The starting design is an antibody Fv that lies across the strands and adjoining loops of its target, a sequence from a cyanobacterial peptide ABC transporter substrate-binding protein. Every structure and effect described here comes from prediction, and none from a binding experiment.

Target: MLQTHIEGTPAPTVSAGHSAHPEKVRHLLFGSEAALQQVIQTLHVLGYAEVNHWTKPLPTGRPGEVMRILTRHLMVE

Starting design: VH: QVQLVESGGGLIQPGGSLRLSCAVSGFDFSLRAMTWVRQAPGKGLEWVSVIWFGGYALYADSVVGRFTISRDNSKNTLYLQMNSLRAEDTAVYYCASSDSPFGVDQHFDYWGQGTLVTVSS VL: DIQMTQSPSTLSASVGDRVTITCRASQSIYDELAWYQQKPGKAPKLLIYDASRLQSGVPSRFSGSGSGTEFTLTISSLQPDDFATYYCQQYLINSPWTFGQGTKVDIK

Predicted starting complex, target first:
Amino acid sequence: MLQTHIEGTPAPTVSAGHSAHPEKVRHLLFGSEAALQQVIQTLHVLGYAEVNHWTKPLPTGRPGEVMRILTRHLMVE
Amino acid sequence: QVQLVESGGGLIQPGGSLRLSCAVSGFDFSLRAMTWVRQAPGKGLEWVSVIWFGGYALYADSVVGRFTISRDNSKNTLYLQMNSLRAEDTAVYYCASSDSPFGVDQHFDYWGQGTLVTVSS
Amino acid sequence: DIQMTQSPSTLSASVGDRVTITCRASQSIYDELAWYQQKPGKAPKLLIYDASRLQSGVPSRFSGSGSGTEFTLTISSLQPDDFATYYCQQYLINSPWTFGQGTKVDIK
């Protein structure tokens, strides 16, 4: 993360180094039901997201292909 | 210029059936989830059903088993088959859709003008 | 299901007033909340999505705030065009999507 510093001395900046704010991130997965289950399980083991925060498999209309959606609110610096 | 135009509303007796249509233009219908929302006279908005572009559908508890949502992507048309109609189904029925594709958001940027269904004995 | 409760159900206001409408969710919906305006005989119109993002073409006197379970729609200076009924709606990805019961803003 790049930090610019031109200083100066602007307004009080004690809190300025931390600009984390929540941002919504949409995750779309396309693949077979089994492959997506494996990805989702892996992300759960890594502590990224709970399995039940994903949608159920949503057929895409292509044979053997489903989509699943996860929306997360991530703190971004 | 997205357009959603509902049709097929009318007066029907309890127990009857109607099929609503929503003709869609101005965006890629085949990549979007499509939704029905209804509003009883003098009342608030009630979500009825959604169908994703691959055909997966969800229904409100008040209509499950009686209503069937469907779509024809080759005709850019959304349908609602309403069976076993009851007085409490009396409402203006709107078709609606989000601006974002794939059904990732279910807030509705686009609405049709609505079609009135009256179920009266 | 997630219940959405708006308050007040009705309010009377004059042109130029600051108007505030609240919406409360029965469980956390993060920022997955929209606000709609509806005039008699017309379809609803989206004003705010993701709790605070202004829809294109909506006047800047409309603003939204909140997250989690409590949300607010504010009209900073009420205009004649703003007398209408306002609805909140939650759209959390895995729930039936529900609306508040509406808040009617009448001329005083």

Numbering is sequential along each chain. Binder residues are marked heavy or light, and all others belong to the target.

Heavy W52, F53 and Y56 cover L58, P59, T60 and M67, while heavy F102 and V104 rest on the strand residues R26, L28, F30, M67 and I69. Alongside, heavy D105 and light D31, E32 and D50 form salt bridges with K24 or R26. Light Y30 meets H73, and light I93 and N94 lie near T55. This is the first incumbent, the best design so far, on which substitutions are made and against which they are judged.

Light E32Y + light N94L gives a predicted loss. Light E32 pairs with both K24 and R26, and light N94 hydrogen-bonds to the W54 backbone. Tyrosine lacks the charge and leucine the polar group, which may explain why the design cannot be placed reliably.

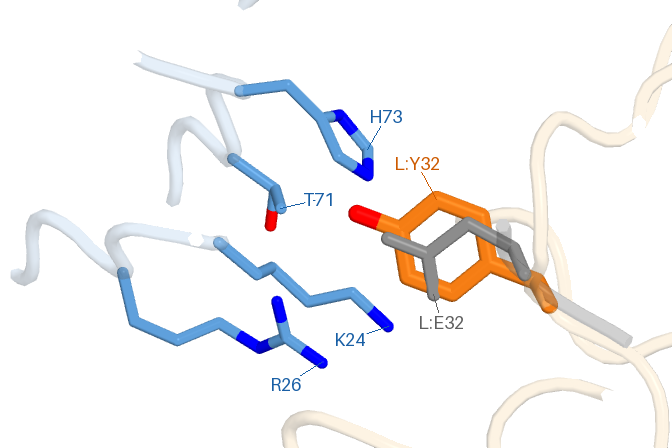
Light E32Y near K24, R26 and H73, with the old side chain gray, the new one orange and target residues blue. Here and below, any dashes link polar atoms that lie close in one sampled model; the text counts only contacts that most of the models share.

Heavy V104W + heavy D105Q also brings a predicted loss, with no dependable pose. The valine sits against R26, L28 and I69, where tryptophan may be too bulky. Glutamine, being neutral, cannot reproduce the aspartate's salt bridge to R26.

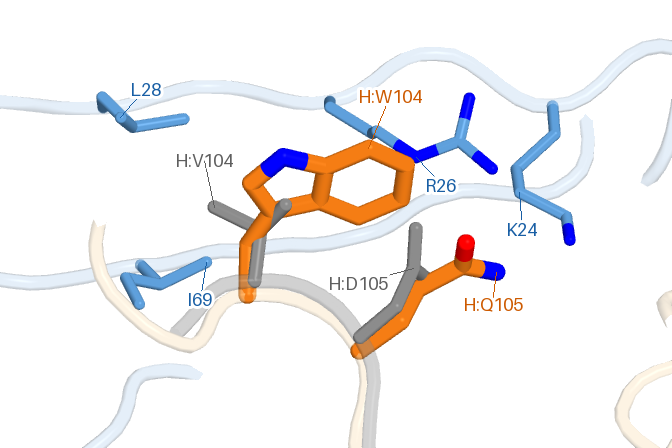
Heavy V104W + heavy D105Q beside K24, R26, L28 and I69.

For heavy Y56I + light D31N, the prediction is a loss. Isoleucine replaces a flat ring lying on L58 and P59. Asparagine might preserve the aspartate's hydrogen bond to H73, but not its salt bridge to K24. The pose is too uncertain to show which matters.

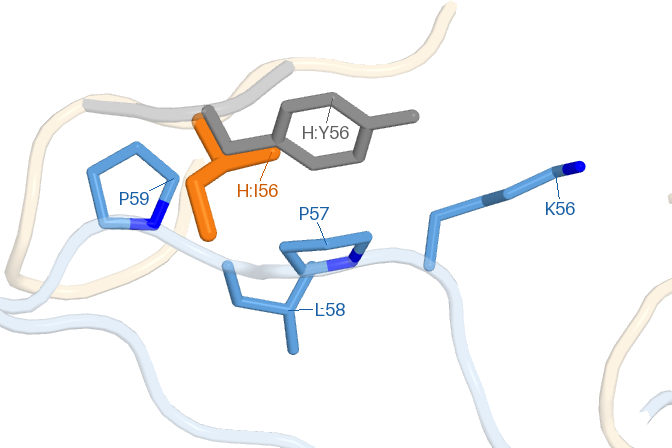
Heavy Y56I near L58 and P59, laid onto the earlier design's pose.

Heavy D105G + light D50P results in a predicted loss. The two aspartates pair with R26 and K24 respectively, and without them no clear docking emerges. Flexible glycine and rigid proline could also disturb their loops.

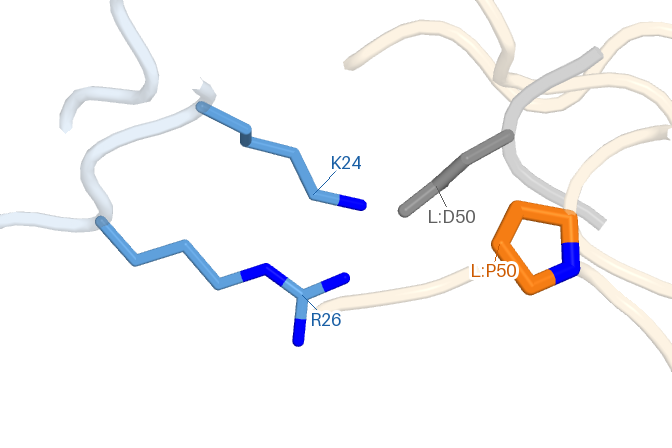
Light D50P beside K24 and R26.

With heavy F53Y + heavy Y56N + light Y91F comes a predicted loss and an unresolved pose. A hydroxyl is added to the ring on T60 and M67, the ring on L58 and P59 disappears, and a residue grazing K24 loses its hydroxyl. Reduced nonpolar cover is one plausible cause.

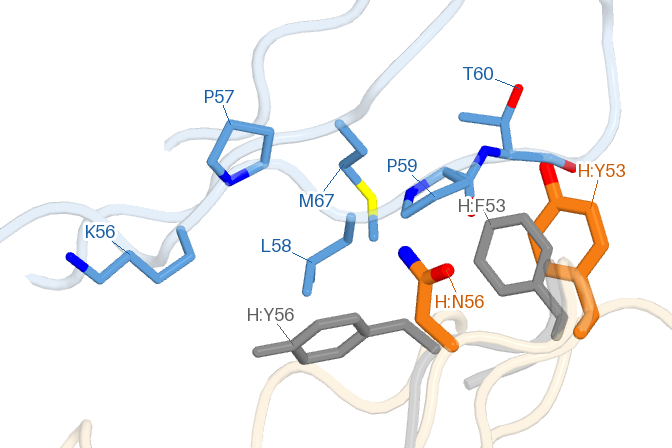
Heavy Y56N + heavy F53Y near L58, P59, T60 and M67, laid onto the earlier design's pose.

Heavy G103S + light D50P yields a predicted loss, again without a trustworthy pose. The glycine only brushes I69, though its flexibility may serve the loop. Proline once more removes a partner of K24, making it the shared suspect, although it is never tested alone.

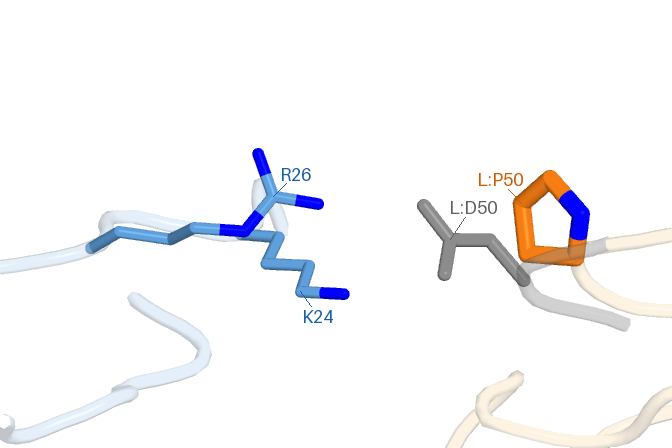
Light D50P with K24 and R26.

Heavy S100T + light S52F produces a large predicted gain. Neither serine has a steady target contact. The threonine now just reaches R26, and the phenylalanine packs against H21, plausibly extending the interface with a ring suited to histidine's flat face.

The polar network shifts too. Heavy D105 adds a salt bridge to K24, and light E32 gives up R26 while packing against and hydrogen-bonding to H73. Light D31 loses its bonds to K24 and H73. This design becomes the incumbent.

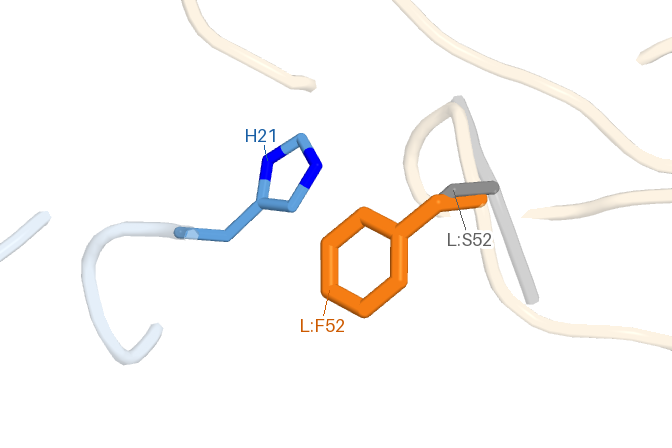
Light S52F beside H21.

Heavy F102Y + heavy V104A + light Y30E makes a further predicted gain, and all three are kept. The tyrosine retains the phenylalanine's contacts with L28, F30 and M67. Alanine only skims the surface that valine covered, and glutamate still rests on H73. Heavy T100 now packs on R26 and light D50 on K24, although light E32 loses its packing on H73. The smaller side chains may let their neighbours settle closer.

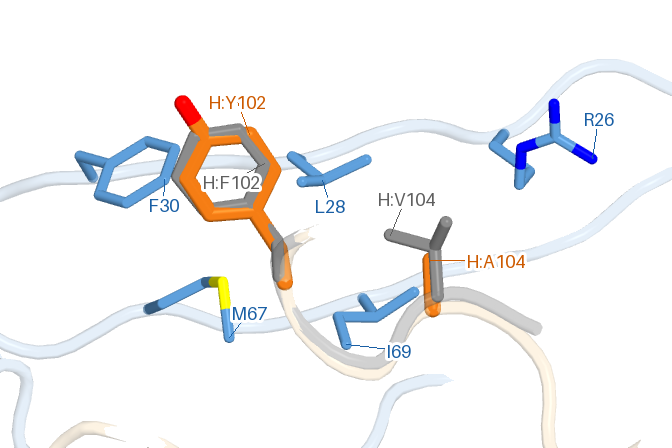
Heavy F102Y + heavy V104A against R26, L28, F30, M67 and I69.

A large predicted loss follows heavy D105Q + light E30T + light E32L. Heavy D105 bridges K24 and R26, light E30 touches H73, and light E32 bonds to K24 and H73. Removing three negative charges near this basic patch probably explains why no credible pose remains.

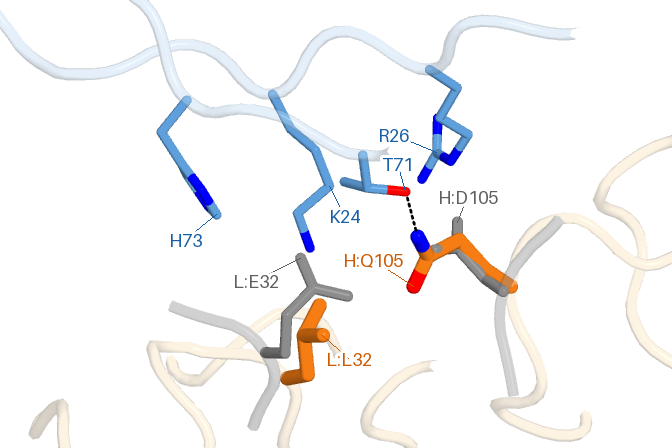
Heavy D105Q + light E32L around K24, R26 and H73.

Heavy F53V + light D31H + light D50Y incurs a large predicted loss, and its placement is uncertain. Valine offers less surface to T60 and M67, histidine replaces an aspartate resting on H73, and tyrosine cannot form the salt bridge to K24. Any of these could contribute.

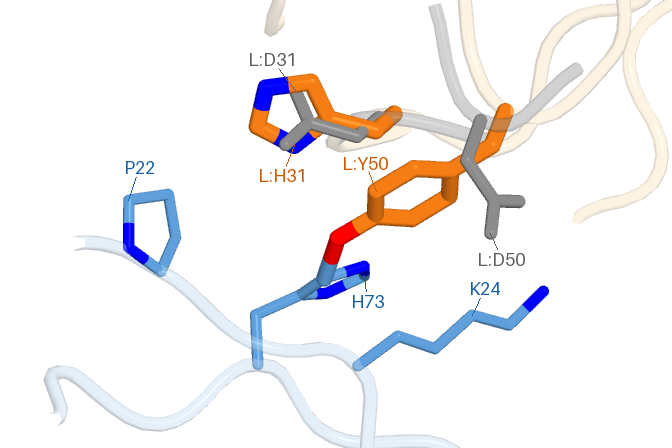
Light D50Y + light D31H near P22, K24 and H73.

Light E30Y + light F52S restores two starting residues, at a large predicted loss. Tyrosine packs on H73 just as glutamate does, but serine lets go of H21. New contacts from light D31 and E32 to H73, and from light I93 to I69, do not compensate. Losing the ring on H21 is the likeliest cause, though the lost charge may also count.

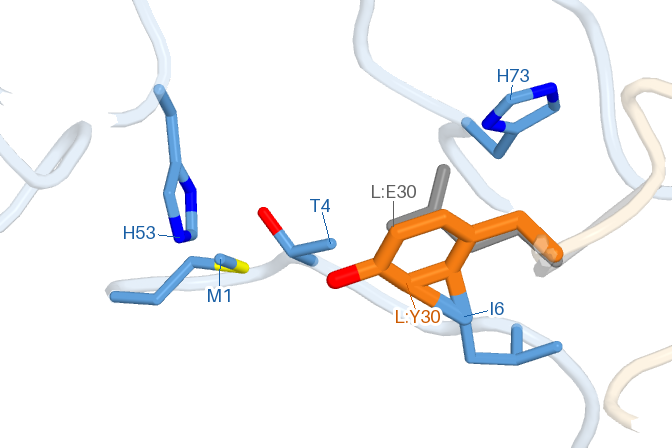
Light E30Y with H53 and H73.

Heavy Y56K + light D50L + light Y91H leads to a large predicted loss with no settled pose. Lysine replaces the ring on L58 and P59 and brings positive charge near K56. Leucine removes a salt bridge to K24, while histidine alters a marginal contact with that same residue. Both packing and charge pairing plausibly suffer.

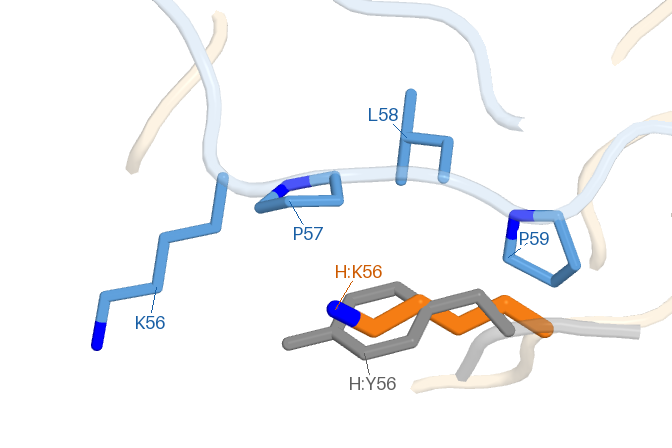
Heavy Y56K near K56, L58 and P59.

The prediction for heavy A104V + light F52S is a large loss. Valine regains its packing on R26, L28 and I69, but serine again abandons H21. Heavy T100 loses its packing on R26, and the hydrogen bond to H73 passes from light E32 to light D31. Two designs now pair light F52S with a large loss, which suggests that the ring matters, although each also undoes another retained substitution.

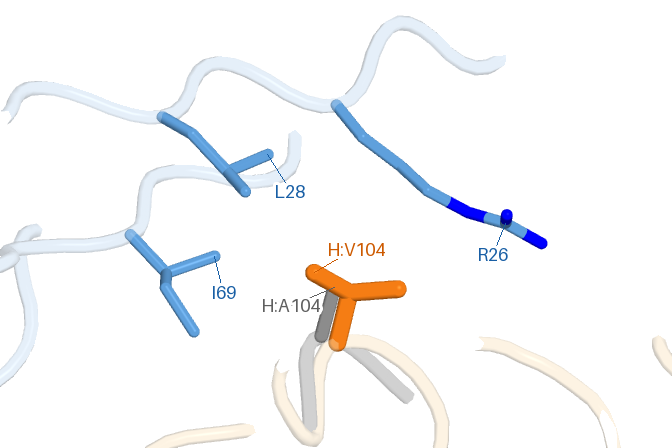
Heavy A104V against R26, L28 and I69.

Heavy F53L + light E32Y shows a large predicted loss. Leucine makes only glancing contact where phenylalanine covered T60 and M67. Tyrosine packs on T71 and H73 but forfeits the glutamate's salt bridge to K24 and hydrogen bond to H73, and light E30 comes off H73. Hydrogen bonds appear from heavy G54 to P59 and from light D31 to H73, apparently too little to offset the missing charge and looser fit.

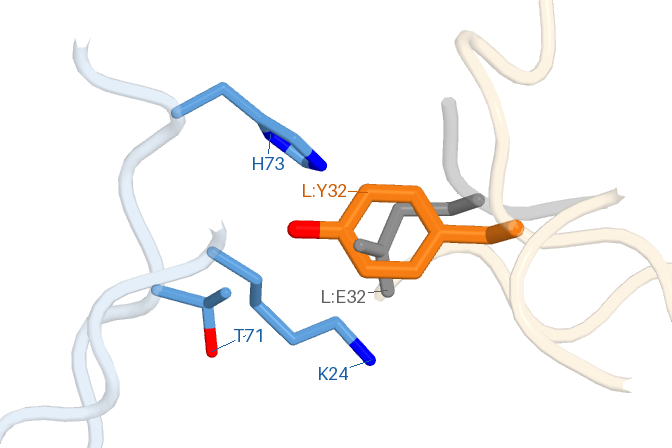
Light E32Y beside K24, T71 and H73.

Heavy F53I + light W97I delivers a predicted gain and becomes the incumbent. Isoleucine keeps the packing on T60 and M67, so an aromatic ring seems dispensable here. Heavy G54 forms a backbone hydrogen bond with P59, but the preceding design has that too, so it cannot ensure a gain. Neither residue at light 97 touches the target steadily, and any effect there is presumably indirect.

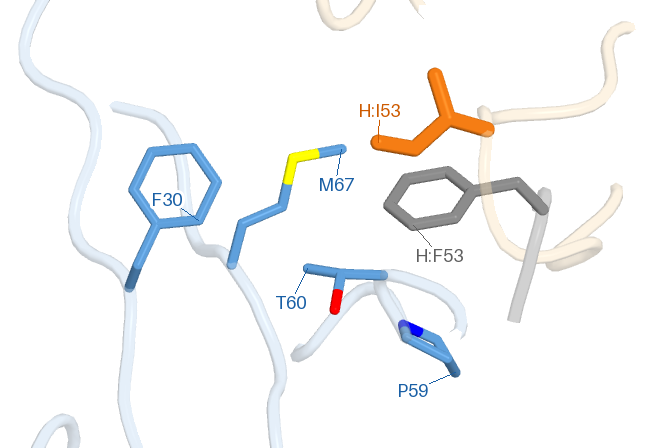
Heavy F53I among F30, P59, T60 and M67.

Heavy W52F + heavy L58E gives a predicted gain, and both are retained. The tryptophan in this incumbent touches target L58 and M67, whereas phenylalanine keeps only target L58. Heavy 58 has no steady contact before or after. Heavy Y56 now packs against and hydrogen-bonds to K56, and light I93 reaches L70. The smaller ring may allow this adjustment, or the glutamate may attract K56 from a distance, but their effects are not separated.

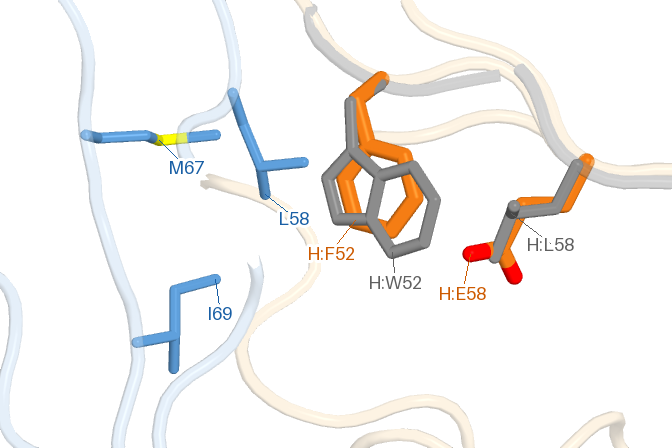
Heavy W52F + heavy L58E with target L58, M67 and I69.

This design is the best overall, with a confidently modelled interface and a large predicted gain over the start. It carries heavy W52F + F53I + L58E + S100T + F102Y + V104A and light Y30E + S52F + W97I.

Final design: VH: QVQLVESGGGLIQPGGSLRLSCAVSGFDFSLRAMTWVRQAPGKGLEWVSVIFIGGYAEYADSVVGRFTISRDNSKNTLYLQMNSLRAEDTAVYYCASSDTPYGADQHFDYWGQGTLVTVSS VL: DIQMTQSPSTLSASVGDRVTITCRASQSIEDELAWYQQKPGKAPKLLIYDAFRLQSGVPSRFSGSGSGTEFTLTISSLQPDDFATYYCQQYLINSPITFGQGTKVDIK

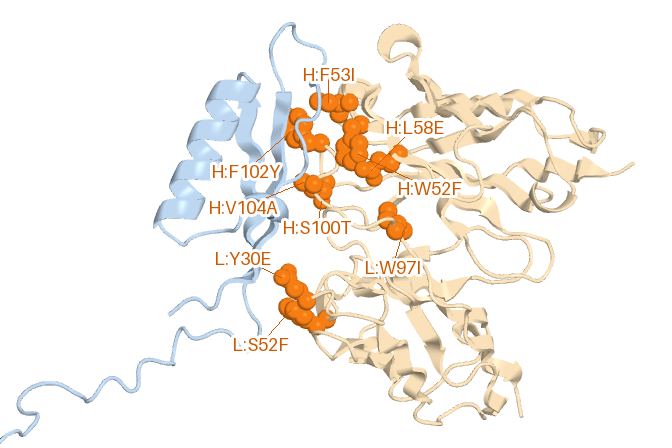
The whole final complex, target pale blue and binder pale orange, with side chains that differ from the start as orange spheres.

The predictions favor a binder that meets K24 and R26 with acidic side chains, here heavy D105 and light E32 and D50. They favor aromatic rings at light 52 against H21, at heavy 102 over L28, F30 and M67, and at heavy 52 and 56 on the loop bearing K56 and L58. Isoleucine suits heavy 53 beside T60, and small side chains at heavy 100 and 104 fit near R26. Light E30, D31 and E32 attend to H73, while light I93 supplies nonpolar packing near I69 and light N94 hydrogen-bonds to the target backbone.

They disfavor designs that neutralize the acidic cluster, remove the ring from light 52 or heavy 56, put proline at light 50, or put tryptophan at heavy 104. Because every substitution is made in company, these preferences are inferences, firmest where several designs agree.